The target was the tRNA nuclease CdiA C-terminal domain-containing protein from Bacteroidota.

Target sequence: MEYKDKCSLLSTDSKIKCEENKRKIIFNNSKRESVRKITVDGCQITDGVRCDYLIAHNKNEYFIELKGEDIKHAFEQLKNSINILGAKDCVKRICFVISSRSPLISAEIQNIRIQFKRKYKSDLIVKNNNFEVEL

Starting binder: QEPPLDLEEKIDLLNAYQEAFQDNKQYFKDMPQDIKDQIQALKNSSGSSQTRQQMLQKIVKSVQHLQQDKQQAPQEEKDFLKFLLEKLSQ

Predicted starting complex, target first:
Amino acid sequence: MEYKDKCSLLSTDSKIKCEENKRKIIFNNSKRESVRKITVDGCQITDGVRCDYLIAHNKNEYFIELKGEDIKHAFEQLKNSINILGAKDCVKRICFVISSRSPLISAEIQNIRIQFKRKYKSDLIVKNNNFEVEL
Amino acid sequence: QEPPLDLEEKIDLLNAYQEAFQDNKQYFKDMPQDIKDQIQALKNSSGSSQTRQQMLQKIVKSVQHLQQDKQQAPQEEKDFLKFLLEKLSQ
């Protein structure tokens, strides 16, 4: 599926931010390379479950869900977004859940991380409130 | 239906556990330094598959000992250690 022009922003900013309420993830782009930010929720995907944002950079894909407390639903939103938008020639894929819930150590999260890697060829990172990624 | 973890998946799982303890310090005591050192040595290893498997077995034994000392820990931490050992021992 191709990105809709109205949902896609190409940027060379040194920081690319995805934020909702008090939850955010920042992609540090110190080399000021070309980075694409896709608004997925309410723009690229309008039907079915979907994540908030997709960051595309050098055939790398970063799917982002900014979630209150229902992290189980966030996993389904990410899976469906990969199925619709994931490129076949993707070199690296990472999914992020940035949640207001205090992250607990749980077997369920670790089972889901294994599933993401095996079935979706994606790492899965779950963080509380804020995270920064170096591109 | 799901196959056992291979060595690299087990190393990834150990990294995830170390990271989860670090992220949740307000709820759980940090992972013992000897276990952290063993994980780092395994990650840095360029040895044979047999040597790396032996390093993993030392980590498993250390985690088993840690589990025995965590009987009064929160249920989430105990469940986490149980899951880790099950996957590492496959």

Every structure and outcome reported here came from computation, not measurement.

In the first round, D6S left the binder about equally good in predicted binding. D6, in the binder's opening loop, had no steady hold on the target, and serine only grazed target R118. Little seemed to depend on this side chain, and the starting design remained the running best.

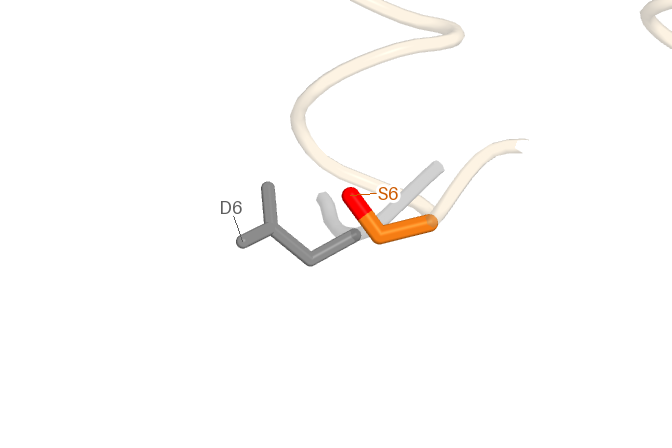
D6S, with no target residue near enough to draw; close-ups show old side chains in gray, new ones in orange and target residues in blue. These views use one predicted model apiece and draw its polar contacts as dashes; the discussion ignores those that don't recur across predictions.

With F83A, the binder was predicted to bind about equally well. In helix 4, F83 had rested against target A107, Q110 and N111, whereas alanine only brushed A107. Binder F80 picked up A107, perhaps offsetting the missing ring, while binder F21 lost target I105. The edit was not kept.

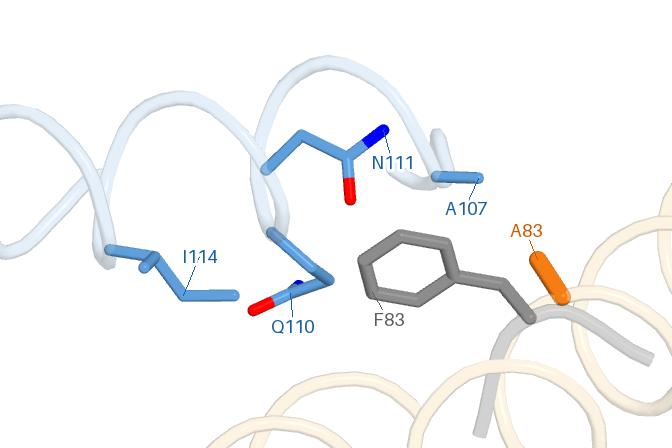
F83A beside target A107, Q110, N111 and I114.

When A20L was set against the running best, its modelled binding was much the same. Alanine and leucine both lay against target I105 from helix 1. Binder E76 gained contact with I105, but F21 lost it, and binder Y27 lost its hydrogen bond to target S102. The extra bulk apparently just traded contacts, so A20 stayed.

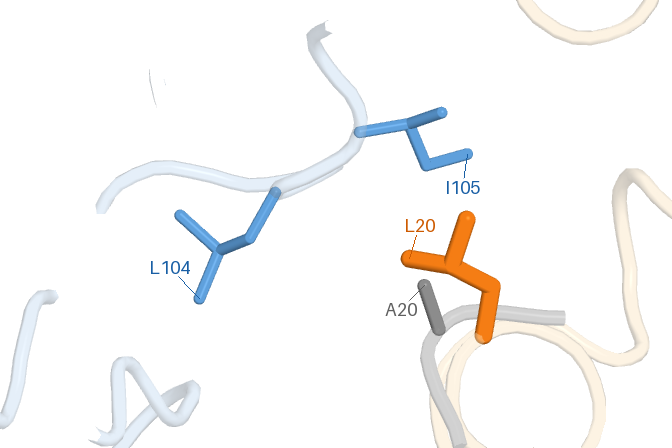
A20L beside target L104 and I105.

After A16K, N24F and F80Y together, predicted affinity stood below that of the running best. K16 put a positive charge beside target R113, where alanine had been neutral. F24 settled against target I105, which asparagine had only skimmed, and Y80 added a hydrogen bond to target Q110. Binder D12 gained a salt bridge to R113, but D23 lost its own to target K127. Charge repulsion was a plausible cost, though no single edit could be blamed. All three were dropped.

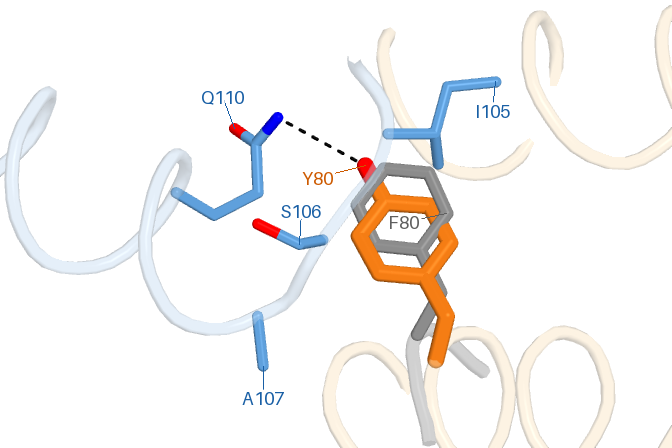
F80Y beside target I105, S106, A107 and Q110.

The next round combined D6S, N15G and A16Y, and predicted binding was judged far better. Positions 6 and 15 made no steady target contact before or after. In helix 1, A16 had reached only target R113, but tyrosine spread across Q110, R113 and I114. A broad ring can cover both a hydrophobic side chain and the carbon stems of polar ones. Binder E9 and L13 also met I114 as L5 left it, and D12 formed a salt bridge with target K117. Tyrosine was the likeliest contributor, though it was not tested alone. All three edits entered the running best.

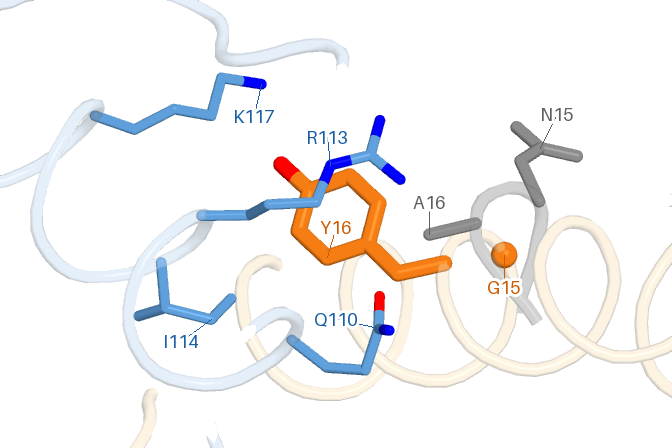
A16Y and N15G with target Q110, R113, I114 and K117.

E9Y was predicted to leave the binder far less able to bind. From helix 1, E9 had lain against target I114 and R118 and formed a salt bridge with the arginine. Tyrosine could not supply that negative charge, a likely reason for the loss, but the variant had no reliable bound arrangement to inspect. E9 stayed.

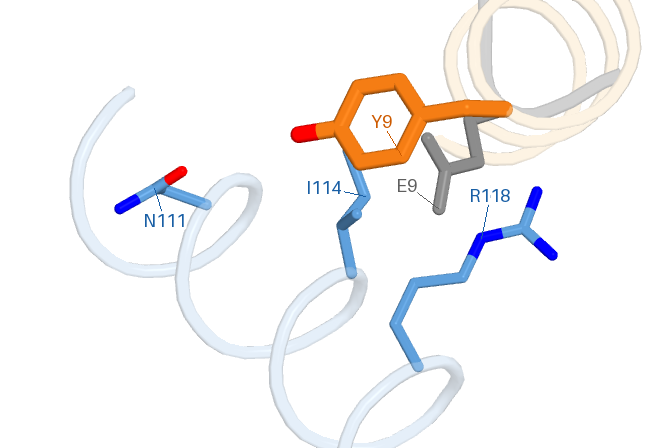
E9Y near target N111, I114 and R118.

E9D, Y16M and F83Y together left a far weaker binder in the prediction. Aspartate kept the charge that had paired with target R118 but shortened its reach. Methionine replaced the ring covering target Q110, R113 and I114, and Y83 added a hydroxyl where phenylalanine had met target A107 and N111. The binder could not be placed with confidence, so these costs could not be separated. None of the edits was kept.

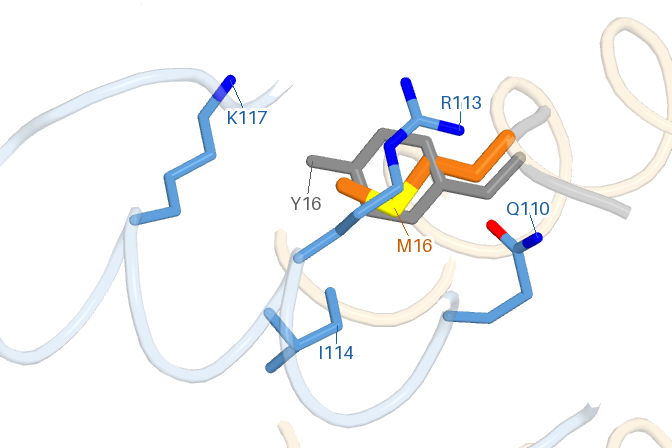
Y16M near target Q110, R113, I114 and K117.

With L13Q, Y16K and F80P, the binder was expected to bind far worse. L13 and Y16 had shared target Q110 and I114, while F80, in helix 4, had spanned target I105, S106, A107 and Q110. The edits exchanged all three for a polar amide, a positive charge like that of target R113, and a proline liable to disturb the helix. Any could have hurt, and again no trustworthy complex emerged. The set was discarded.

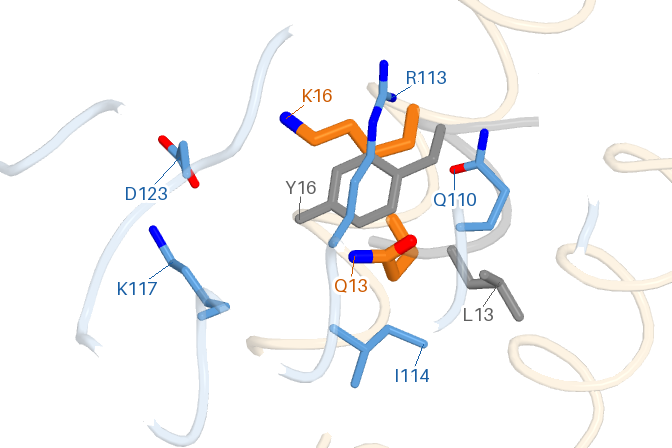
Y16K and L13Q near target Q110, R113, I114, K117 and D123.

Set against the running best, N24D showed inferior predicted binding. N24, in helix 1, had come to rest against target P103 and I105 while hydrogen bonding to the backbone of L104. Aspartate kept these contacts and added a hydrogen bond to the I105 backbone, so the local picture did not explain the decline. Burying a charge may have been costly, and farther along the helix E9 and L13 lost target I114 and D12 lost its bridge to target K117. The edit was not adopted.

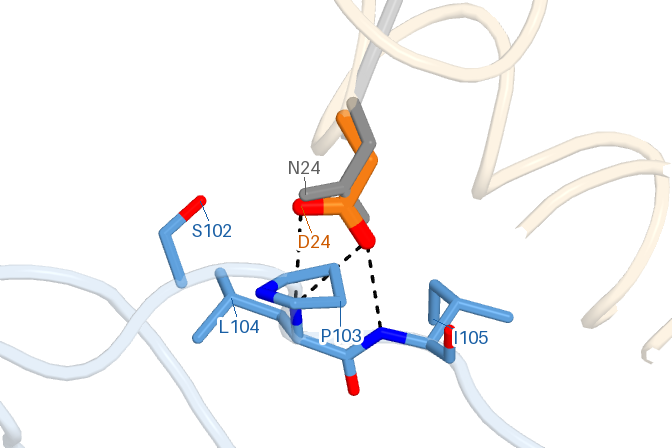
N24D beside target S102, P103, L104 and I105.

Predicted affinity after N24L stood far below that of the running best. Leucine is similar in size to asparagine, but its side chain cannot hydrogen bond. It kept only target I105, giving up P103 and the L104 backbone, and binder Y27 also lost P103. Together with the aspartate result, this suggested that the site suited a side chain both polar and uncharged. N24 stayed.

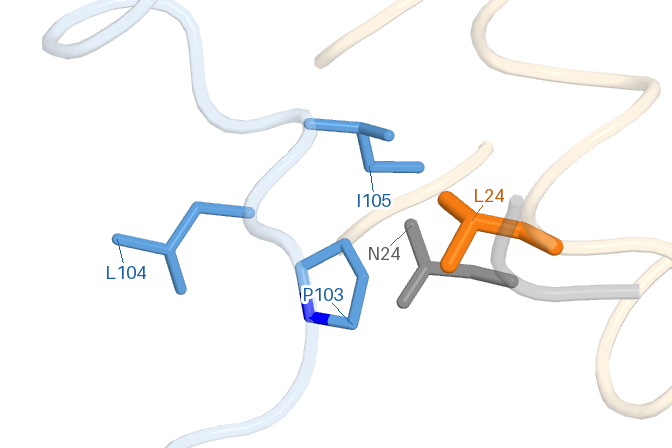
N24L beside target P103, L104 and I105.

F21Y was compared next, and its predicted binding was judged better. In the running best, F21 of helix 1 no longer had a steady target contact, whereas tyrosine lay against target I105. No hydrogen bond to the target appeared, so the hydroxyl may have helped by repositioning the ring. Although binder L13 lost target I114, this variant became the running best.

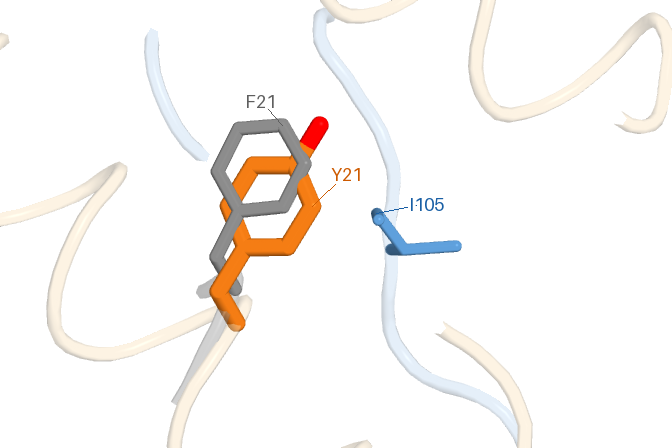
F21Y beside target I105.

K87P was predicted to leave the binder far less able to bind. K87, in helix 4, had only grazed target N111, and proline only grazed Q110. Yet the binder shifted on the target: E9 and Y16 lost target I114, and D12 lost its bridge to K117. Proline lacks the backbone NH that a helix uses for hydrogen bonding, so a distorted helix may have unsettled the wider interface. The edit was dropped.

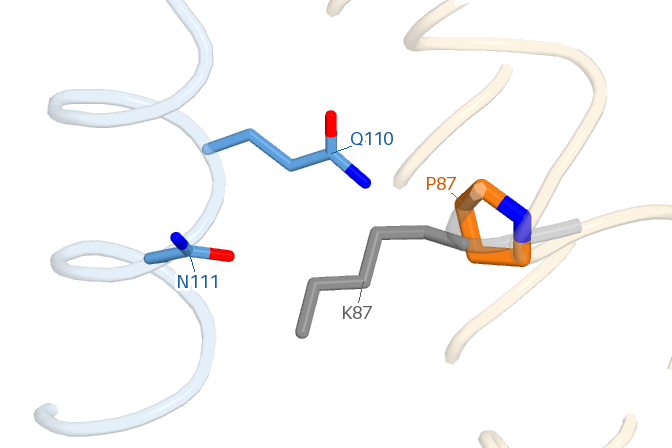
K87P near target Q110 and N111.

Y27V left a far weaker binder by prediction. From the loop after helix 1, Y27 had hydrogen bonded to target S102 and rested on P103. Valine, short and without a hydroxyl, made only glancing contact with P103 and I105. Binder F80 also lost target S106 and A107, which suggested that the tyrosine helped seat the binder along this whole target loop. Y27 was retained.

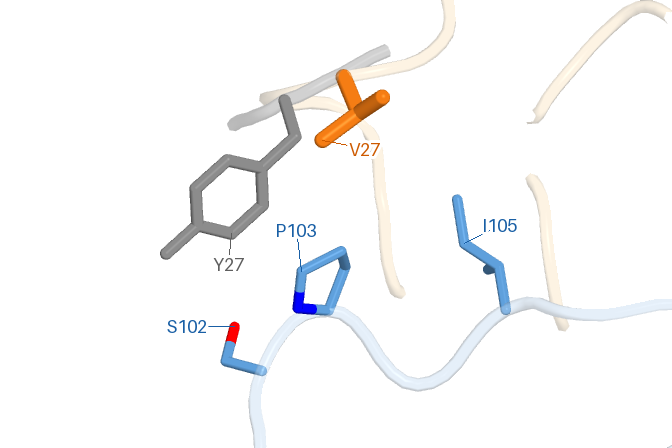
Y27V near target S102, P103 and I105.

With E2M, Y16I and F83V, binding was predicted to be far worse. In the opening loop, M2 touched target Q115 and R118 but lacked glutamate's hydrogen bond to Q115. I16 met target Q110, R113 and I114, where tyrosine had by then held only the last two, and V83 kept target A107 but lost N111. Binder L13 traded Q110 for I114, which E9 lost. Touching many residues evidently did not ensure a good fit, but the contacts singled out no culprit. All three edits were discarded.

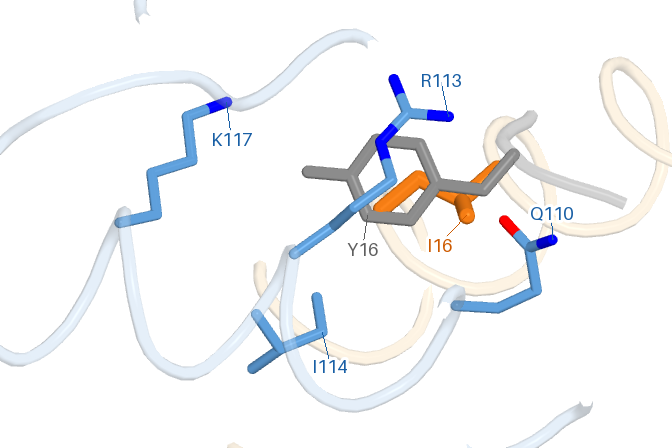
Y16I beside target Q110, R113, I114 and K117.

Against the running best, E76Q was essentially indistinguishable in modelled binding. E76, in helix 4, had only skimmed target I105, while glutamine lay against it and hydrogen bonded to its backbone. A new hydrogen bond often just replaces one to water, which might explain the lack of gain. The edit was not carried forward.

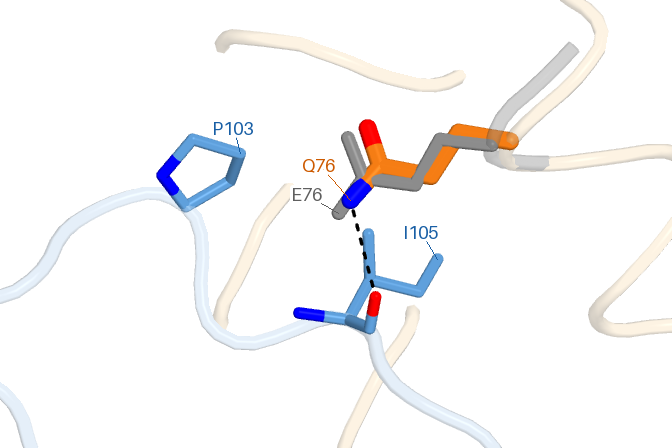
E76Q near target P103 and I105.

After E19R, predicted affinity stood far below that of the running best. E19, in helix 1, had formed a salt bridge with target R113, and arginine found no steady partner. Binder Y16 moved from target I114 to Q110, E9 also lost I114, and the bridge from D12 to target K117 disappeared. Reversing a charge opposite this positive surface probably displaced the helix. E19 stayed.

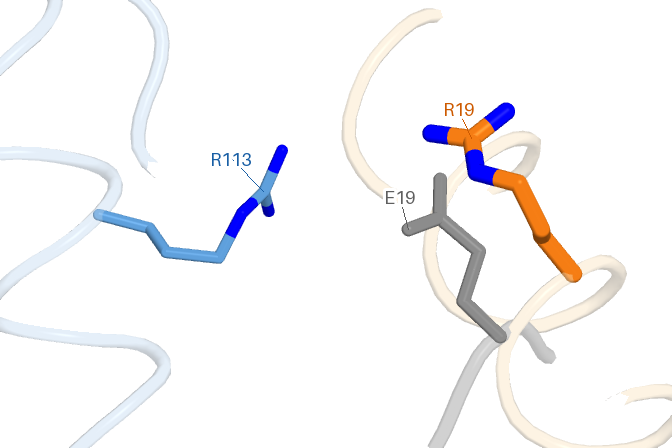
E19R near target R113.

F83A was then tried on the current running best, and its predicted binding was judged better. Phenylalanine had rested on target A107 and N111, and alanine again only brushed A107, but this time binder Y16 regained target Q110. Removing bulk from helix 4 may have let the tyrosine settle. In the second round, before Y16 and the other retained edits were present, the same edit had made little difference, so its value seemed to depend on its surroundings. It was kept.

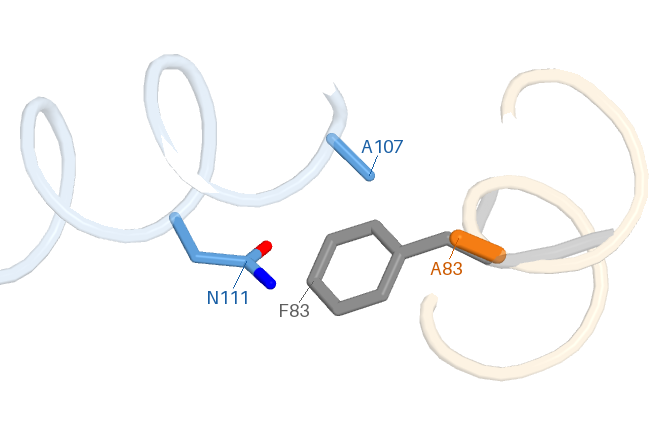
F83A beside target A107 and N111.

That variant was the best overall. It carried D6S, N15G, A16Y, F21Y and F83A, had a confidently modelled interface, and was predicted to bind far better than the starting design.

Final binder: QEPPLSLEEKIDLLGYYQEAYQDNKQYFKDMPQDIKDQIQALKNSSGSSQTRQQMLQKIVKSVQHLQQDKQQAPQEEKDFLKALLEKLSQ

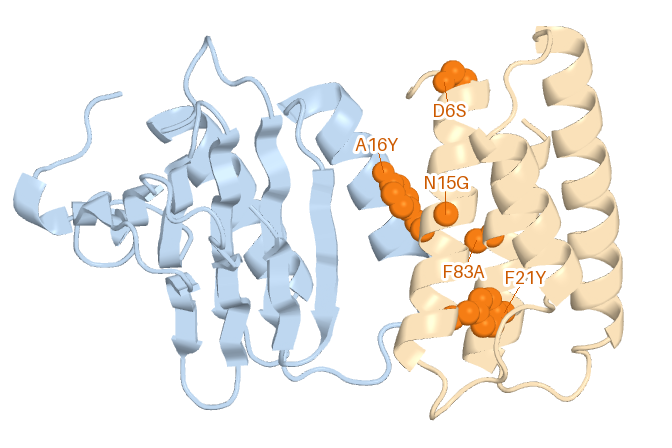
The whole final complex, with the target in pale blue, the binder in pale orange and side chains that differ from the start as orange spheres.

The predictions favored a binder that met the target's positive residues with acids. Binder E9, D12, E19 and D23 paired with target R118, K117, R113 and K127, respectively, with single edits supporting glutamate at 9 and 19. Between these charges, tyrosine at binder position 16 covered target Q110, R113 and I114, flanked by L13 and Y17, although the evidence for it came only from combined edits. The binder's opening loop added hydrogen bonds from E2 to target Q115 and from the backbone of P3 and P4 to R118.

Along the target loop from S102 to S106, the predictions favored neutral hydrogen bonding surrounded by rings: binder N24 at the L104 backbone, Y27 at S102 and P103, and F28 and F80 against I105. Tyrosine was preferred at binder position 21, though its I105 contact did not persist in the final model, and small alanine at 83 once the other edits were in place. The predictions disfavored positive charge facing target R113, loss of the acid facing R118, a charged or purely hydrophobic residue at binder position 24, a short side chain at 27, and proline in helix 4.